Substitutions in a minibinder against a bacterial DUF4160 domain-containing protein

Target, a bacterial DUF4160 domain-containing protein (possibly a single domain of it): MPKYYEFKVCGYYLYYTAHCIIEAMHVHASDKKLTESGSAKFFVKSNGDTTVERQGIISEREVRIIREFIKDNYKDMYLKWNELSNNGFFGE

Starting design, a 69-residue minibinder: SKERREKPIAVDNALINASKAIQAGDFDGAERFLDTAEEATKEYEKVGPPHIVKFFRDLIKDLRDKARQ

A model of the two together, with the target as the first chain:
Amino acid sequence: MPKYYEFKVCGYYLYYTAHCIIEAMHVHASDKKLTESGSAKFFVKSNGDTTVERQGIISEREVRIIREFIKDNYKDMYLKWNELSNNGFFGE
Amino acid sequence: SKERREKPIAVDNALINASKAIQAGDFDGAERFLDTAEEATKEYEKVGPPHIVKFFRDLIKDLRDKARQ
Repeated sequence: MPKYYEFKVCGYYLYYTAHCIIEAMHVHASDKKLTESGSAKFFVKSNGDTTVERQGIISEREVRIIREFIKDNYKDMYLKWNELSNNGFFGE
Repeated sequence: SKERREKPIAVDNALINASKAIQAGDFDGAERFLDTAEEATKEYEKVGPPHIVKFFRDLIKDLRDKARQ
């Protein structure tokens, strides 16, 4: 699964899955396996706001930190997402 | 909202190339790719949603600022 970054945010990798070919821009958060199961999942809007599709195993505090990171970095993350996906932002 | 939507390929490609040029220190090349991205965004604006056009213009500005640092 492609990672947005090689570093972790509050202990989690941020990545996307093969569903990128049928879904709007999303971010999974997981600490080990870069899978669907147990991962948090966020959809990203064109202004960097997110909807939390699934909290997964992460805490409410960790959700807020990750959403703030996405808000601050969504433009860079969009460029990375677009390397493998033809789909755009959520809610378009 | 999970559905595939029209992709502004010309804009996306120009922005990716500008970003790569900045990473390589080719700031003149980055500026040329950003000029291309602006022209492609102008064409996309004819049919694209305003909030996506705004995102592209904001990203172009950010990348220009980086290229000029």

The site is a helical surface of the target, carrying Tyr74, Lys75, Tyr78, Leu79, Asn82 and Glu83, together with loop residues from Asn86 to Glu92. On binder helix 1, Lys7 rests against target Asn86, Asp12 hydrogen-bonds to target Tyr78 and Asn82, and Ile16 meets target Asn82. On binder helix 3, Ile52 touches target Glu92, while Phe55, Phe56 and Leu59 cover the patch around target Tyr78, and Asp62 pairs with target Lys75. All structures and binding changes here are computational predictions, with no measurement to confirm them.

The starting design is the first template, meaning the best design so far, on which each candidate is built and against which it is judged. The first candidate has methionine in place of Pro8, a helix 1 residue with no steady target contact. The substitution is predicted to strengthen binding greatly and is carried forward. Met8 only grazes target Asn86 and Gly88, but the pose shifts: binder Arg5 gains a hydrogen bond to target Asn87, and binder Ile9 takes over from Lys7 against target Asn86. Removing a proline probably lets the helix settle better along the loop, which may matter more than methionine's own contacts.

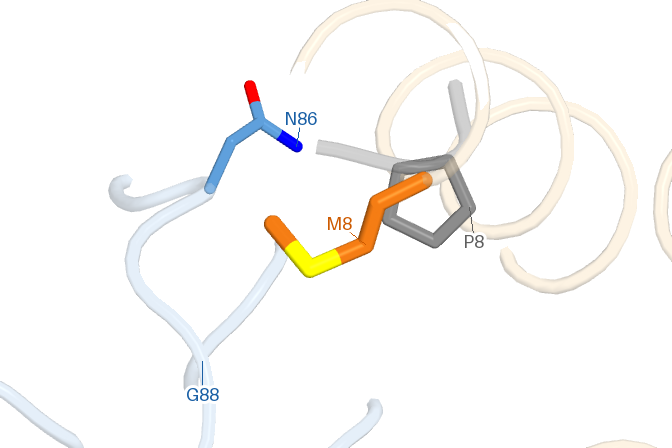
Methionine (orange) in place of binder Pro8 (gray), with target Asn86 and Gly88 in blue. The close-ups each come from a single predicted structure, whose polar contacts are dashed; the description keeps to bonds found in a majority of the models.

Next comes valine in place of Ile16, which in the new template lightly touches target Leu79 and Glu83 from helix 1. The candidate scores below the template. Val16 lies against target Asn82, and binder Asp12 loses its hydrogen bond to that residue, so the shorter side chain may disturb the neighbouring polar contact.

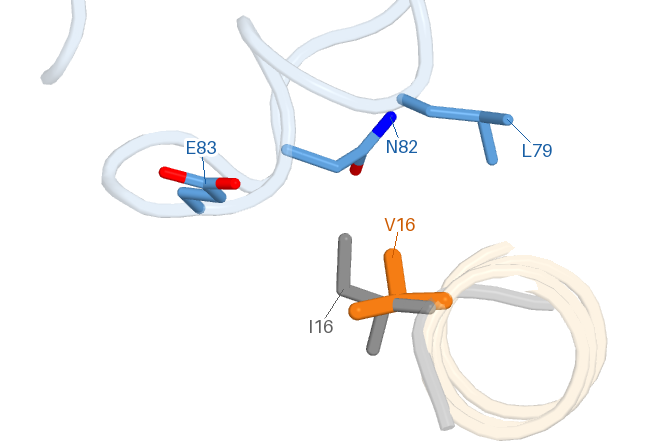
Valine in place of binder Ile16, with target Leu79, Asn82 and Glu83.

On helix 3, valine goes in place of Lys54, which makes no lasting contact with the target. This is predicted to weaken binding. Valine makes none either, so the contacts do not explain the result; its low helix propensity is one possible cause.

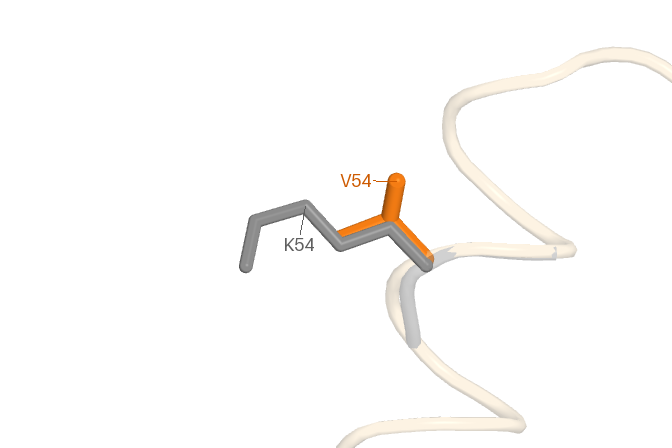
Valine in place of binder Lys54, with no target residue near enough to draw.

Another candidate carries tyrosine in place of Asp58, a helix 3 residue that brushes target Lys75. It is expected to reduce affinity sharply. The binder can no longer be placed reliably on the target. The ring may crowd the edge of the interface, and a negative charge near the lysine is lost.

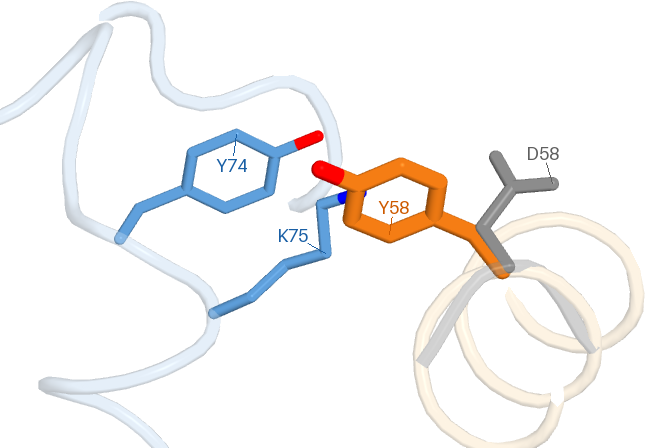
Tyrosine in place of binder Asp58, overlaid on the template's pose, with target Tyr74 and Lys75.

Tyrosine in place of Arg5 changes the helix 1 residue that hydrogen-bonds to target Asn87. The substitution is predicted to destabilize the complex. Tyr5 leans on target Asn86 instead, and that packing apparently does not repay the lost bond.

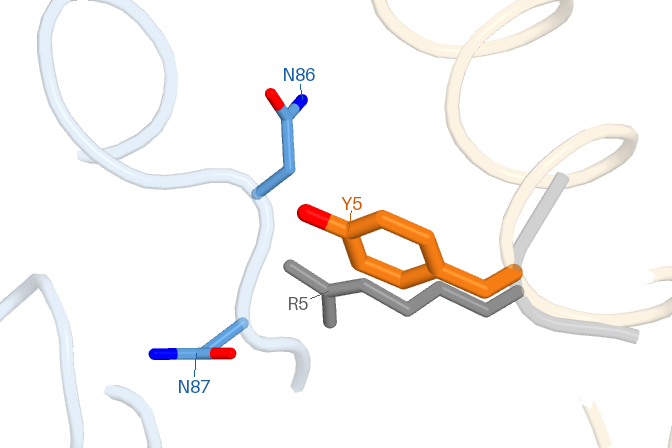
Tyrosine in place of binder Arg5, with target Asn86 and Asn87.

Binder Asp62, on helix 3, forms a salt bridge with target Lys75. With leucine in its place, the candidate scores far below the template. Leu62 still touches the lysine but cannot pair with its charge, which suggests that the charge is what makes this position useful.

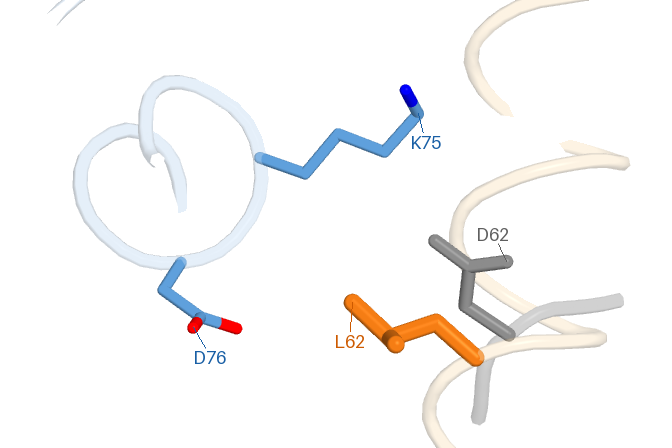
Leucine in place of binder Asp62, with target Lys75 and Asp76.

Lysine is tried in place of Ile52, which sits against target Glu92 from helix 3. The change is predicted to weaken binding substantially. Lys52 lies along target Phe89 and forms no salt bridge with the glutamate. The likely cost is putting a charge into a spot better suited to a compact hydrophobic side chain; a nearby acid does not guarantee an ion pair.

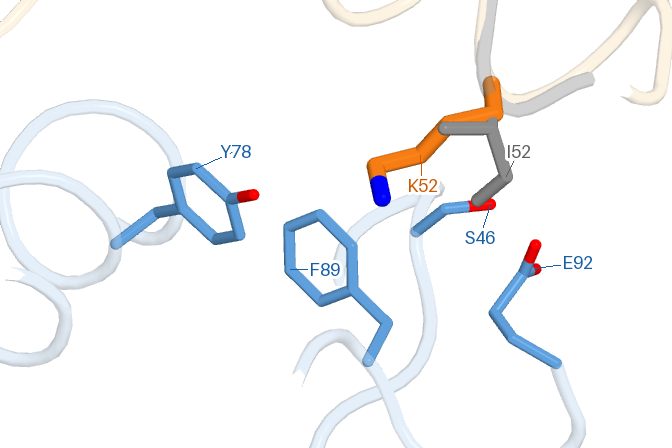
Lysine in place of binder Ile52, with target Ser46, Tyr78, Phe89 and Glu92.

Isoleucine in place of Leu15 alters a helix 1 residue in glancing contact with target Leu79. The candidate scores about level with the template, which stays as it is. Ile15 keeps the light touch, binder Ser19 now meets target Leu79, and the hydrogen bond from binder Asp12 to target Asn82 gives way to one involving the backbone. These small rearrangements seem to balance out.

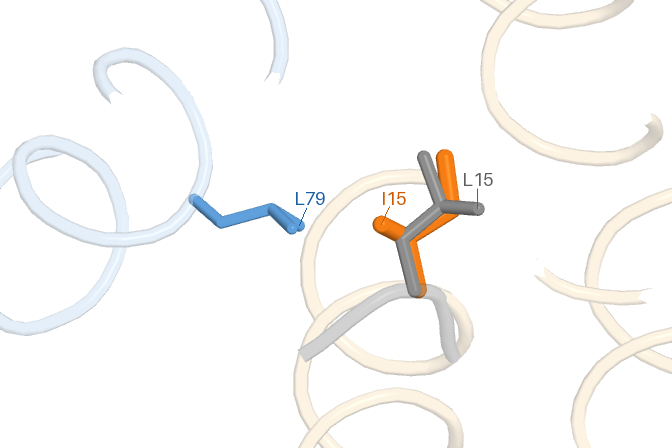
Isoleucine in place of binder Leu15, with target Leu79.

The next substitution is tryptophan in place of Phe55, whose ring reaches from helix 3 to nestle among target Tyr74, Lys75, Tyr78 and Phe89. It is predicted to destabilize the complex severely. No dependable binding arrangement emerges, so new contacts cannot be assigned. The indole is plausibly too large for this mostly aromatic pocket.

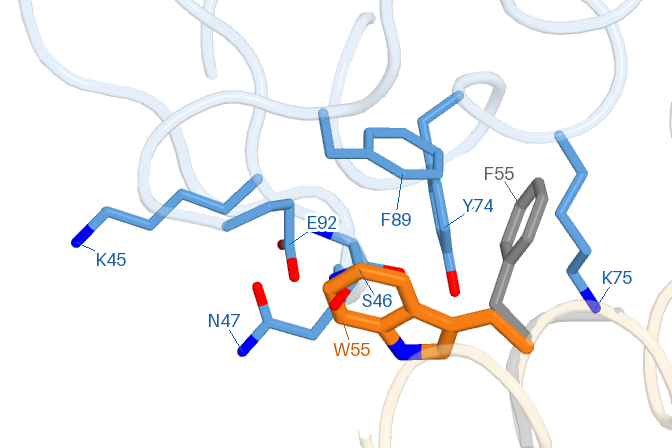
Tryptophan in place of binder Phe55, overlaid on the template's pose, with target residues including Ser46, Tyr74, Lys75 and Phe89.

Beside it, alanine goes in place of Phe56, which presses against target Tyr78. This candidate scores far below the template, and its position on the target is uncertain. A methyl group probably leaves the tyrosine uncovered, and may also give less support to the binder's own packing.

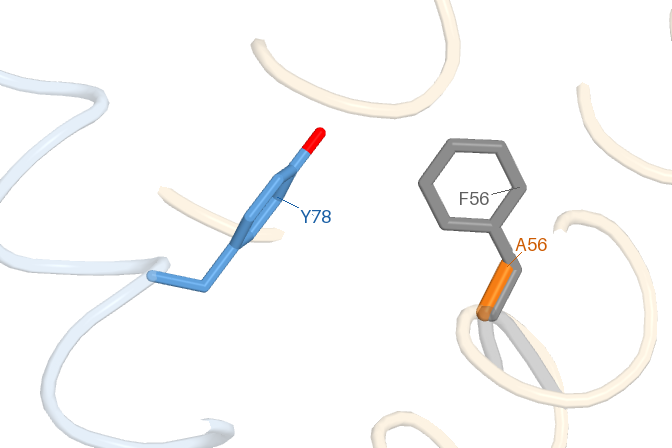
Alanine in place of binder Phe56, overlaid on the template's pose, with target Tyr78.

Back on helix 1, histidine is put in place of Ile9, which rests on target Asn86. The substitution is expected to reduce affinity. His9 hardly reaches the asparagine, and binder Asp12 loses its hydrogen bond to target Asn82. A flat, polar ring may seat the helix less snugly than isoleucine does.

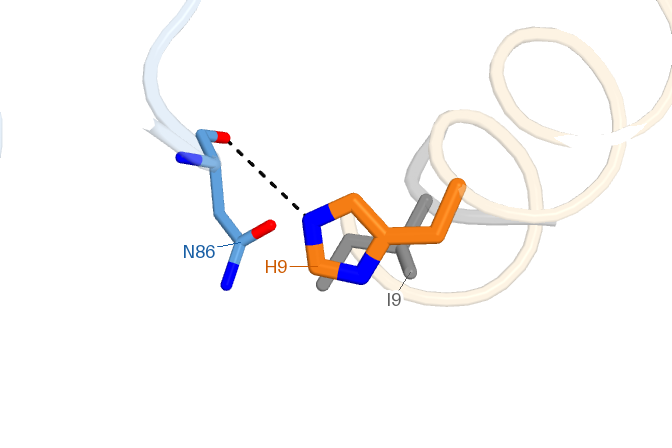
Histidine in place of binder Ile9, with target Asn86.

Leucine in place of Ile9 changes the same contact with target Asn86. It scores below the template. Leu9 still packs against the asparagine, so the contacts offer no clear explanation. Taken with histidine, the result hints that isoleucine's particular shape counts, beyond being hydrophobic.

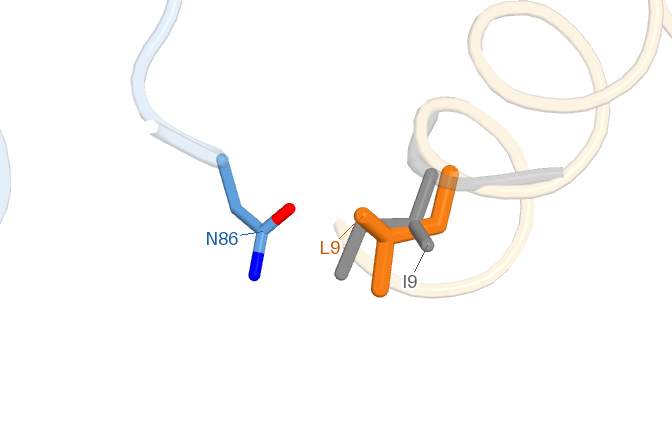
Leucine in place of binder Ile9, with target Asn86.

A further candidate has leucine in place of Phe55, the ring held by target Tyr74, Lys75, Tyr78 and Phe89. Binding is predicted to weaken greatly, and the binder finds no well-defined pose. With both the smaller leucine and the larger tryptophan disfavored, the pocket appears to need the size and flat shape of phenylalanine.

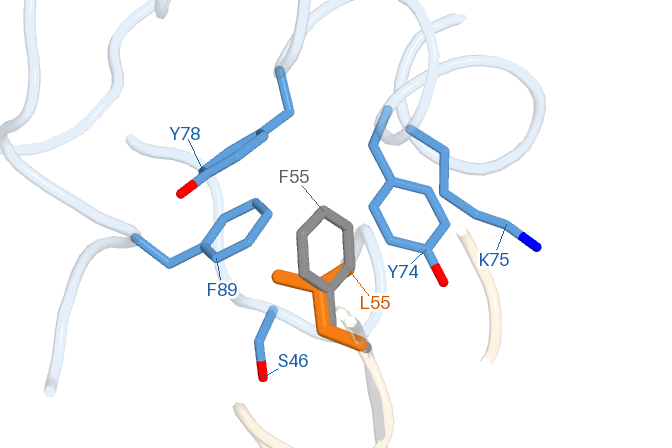
Leucine in place of binder Phe55, overlaid on the template's pose, with target Ser46, Tyr74, Lys75, Tyr78 and Phe89.

Arginine in place of Asp58 returns to the helix 3 residue at the fringe of target Lys75. The candidate scores far below the template and cannot be positioned with confidence. Repulsion from the lysine could contribute, but neutral tyrosine also fares badly, so the shared cause is more likely loss of the acid, added bulk, or both.

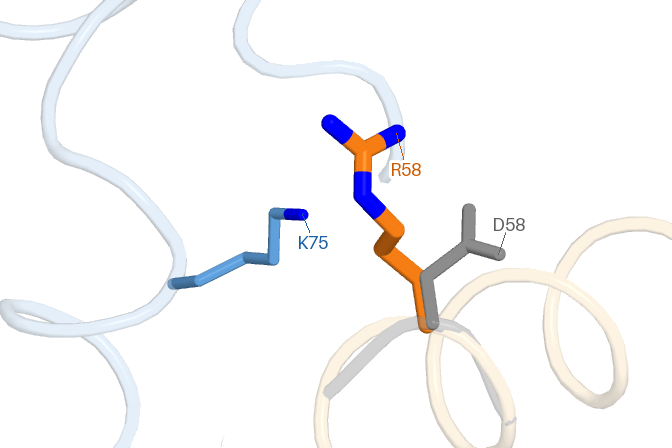
Arginine in place of binder Asp58, overlaid on the template's pose, with target Lys75.

Methionine then goes in place of Arg5, the hydrogen-bond partner of target Asn87. This is predicted to weaken binding. Met5 merely skims target Asn86. Methionine and tyrosine both lose the bond to target Asn87, which points to arginine's long reach and donor groups as the useful features.

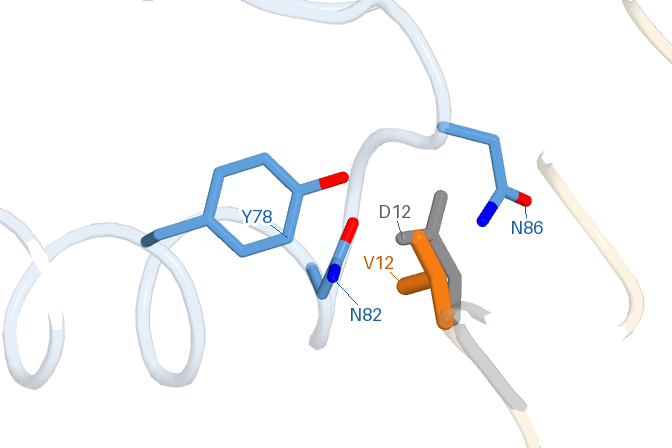
Methionine in place of binder Arg5, with target Asn86 and Asn87.

Correction of order: the candidate with valine in place of Asp12, described next, precedes the methionine candidate, and both are built on the same template. Binder Asp12, on helix 1, packs against target Tyr78 and Asn82 and hydrogen-bonds to both. The substitution is expected to reduce affinity by a wide margin, and no trustworthy pose results. Valine's side chain cannot accept hydrogen bonds, so helix 1 presumably loses its polar anchor.

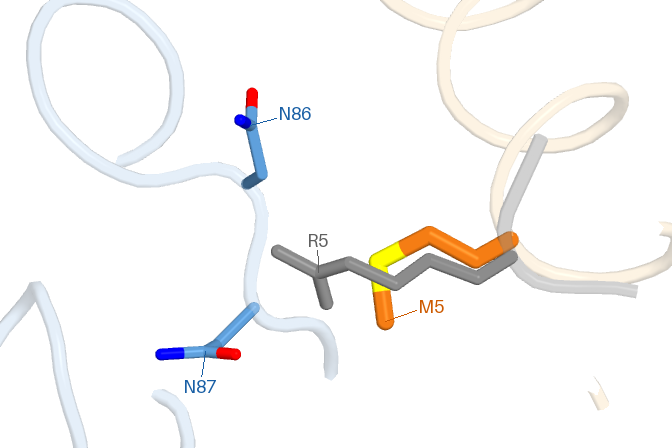
Methionine in place of binder Arg5, with target Asn86 and Asn87, whereas the preceding close-up in fact shows valine in place of binder Asp12, overlaid on the template's pose, with target Tyr78, Asn82 and Asn86.

Serine is tried in place of His51, a helix 3 residue that hydrogen-bonds to target Glu92. The substitution is predicted to stabilize the complex, and this candidate becomes the template. Ser51 keeps the hydrogen bond, while binder Ile52 gains contact with target Phe89. The smaller donor may let this part of the helix sit closer to the loop.

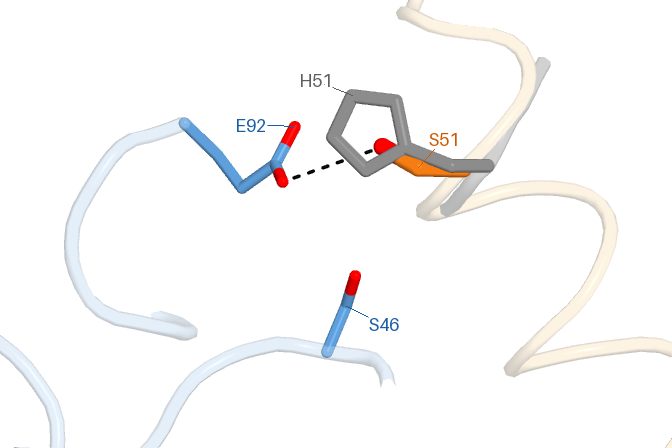
Serine in place of binder His51, with target Ser46 and Glu92.

On that template, glutamate goes in place of Leu59, which lies against target Leu79 from helix 3. The candidate scores far below the template, with no reliable placement on the target. Burying a carboxylate against a hydrophobic side chain is the probable penalty.

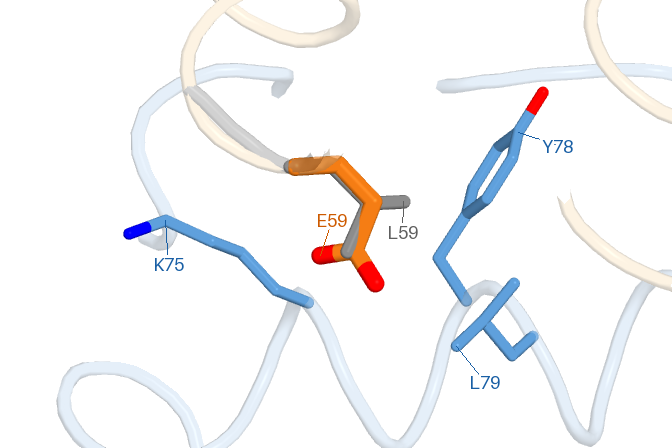
Glutamate in place of binder Leu59, overlaid on the template's pose, with target Lys75, Tyr78 and Leu79.

The best design has methionine in place of Pro8 and serine in place of His51. It scores far above the starting design, and its interface is predicted with confidence.

Final design: SKERREKMIAVDNALINASKAIQAGDFDGAERFLDTAEEATKEYEKVGPPSIVKFFRDLIKDLRDKARQ

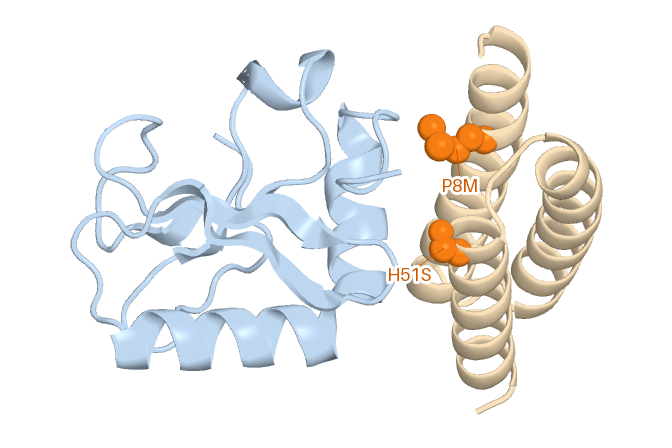
The whole final complex, with the target pale blue, the binder pale orange, and the side chains of binder Met8 and Ser51 as orange spheres.

The predictions favor a binder with a closely fitted hydrophobic centre on helix 3. That means phenylalanine at 55 for the pocket of target Tyr74, Lys75, Tyr78 and Phe89, phenylalanine at 56 against target Tyr78, leucine at 59 against target Leu79, and isoleucine at 52 against target Phe89 and Glu92. At the edges they favor aspartates at binder positions 58 and 62 near target Lys75, and a small hydrogen-bond donor, serine, at 51 for target Glu92.

On binder helix 1, they favor aspartate at 12, which in the final model hydrogen-bonds to target Tyr78, Asn82 and Asn86, and arginine at 5 for target Asn87. Isoleucine is preferred at 9 against target Asn86 and at 16 against target Leu79 and Asn82. Methionine is preferred to proline at 8, while position 15 accepts leucine or isoleucine. The predictions argue against resizing binder Phe55, trimming Phe56, putting a charge at 52 or 59, giving up the acids or Arg5, and placing valine at 54, even though that position makes no steady contact with the target.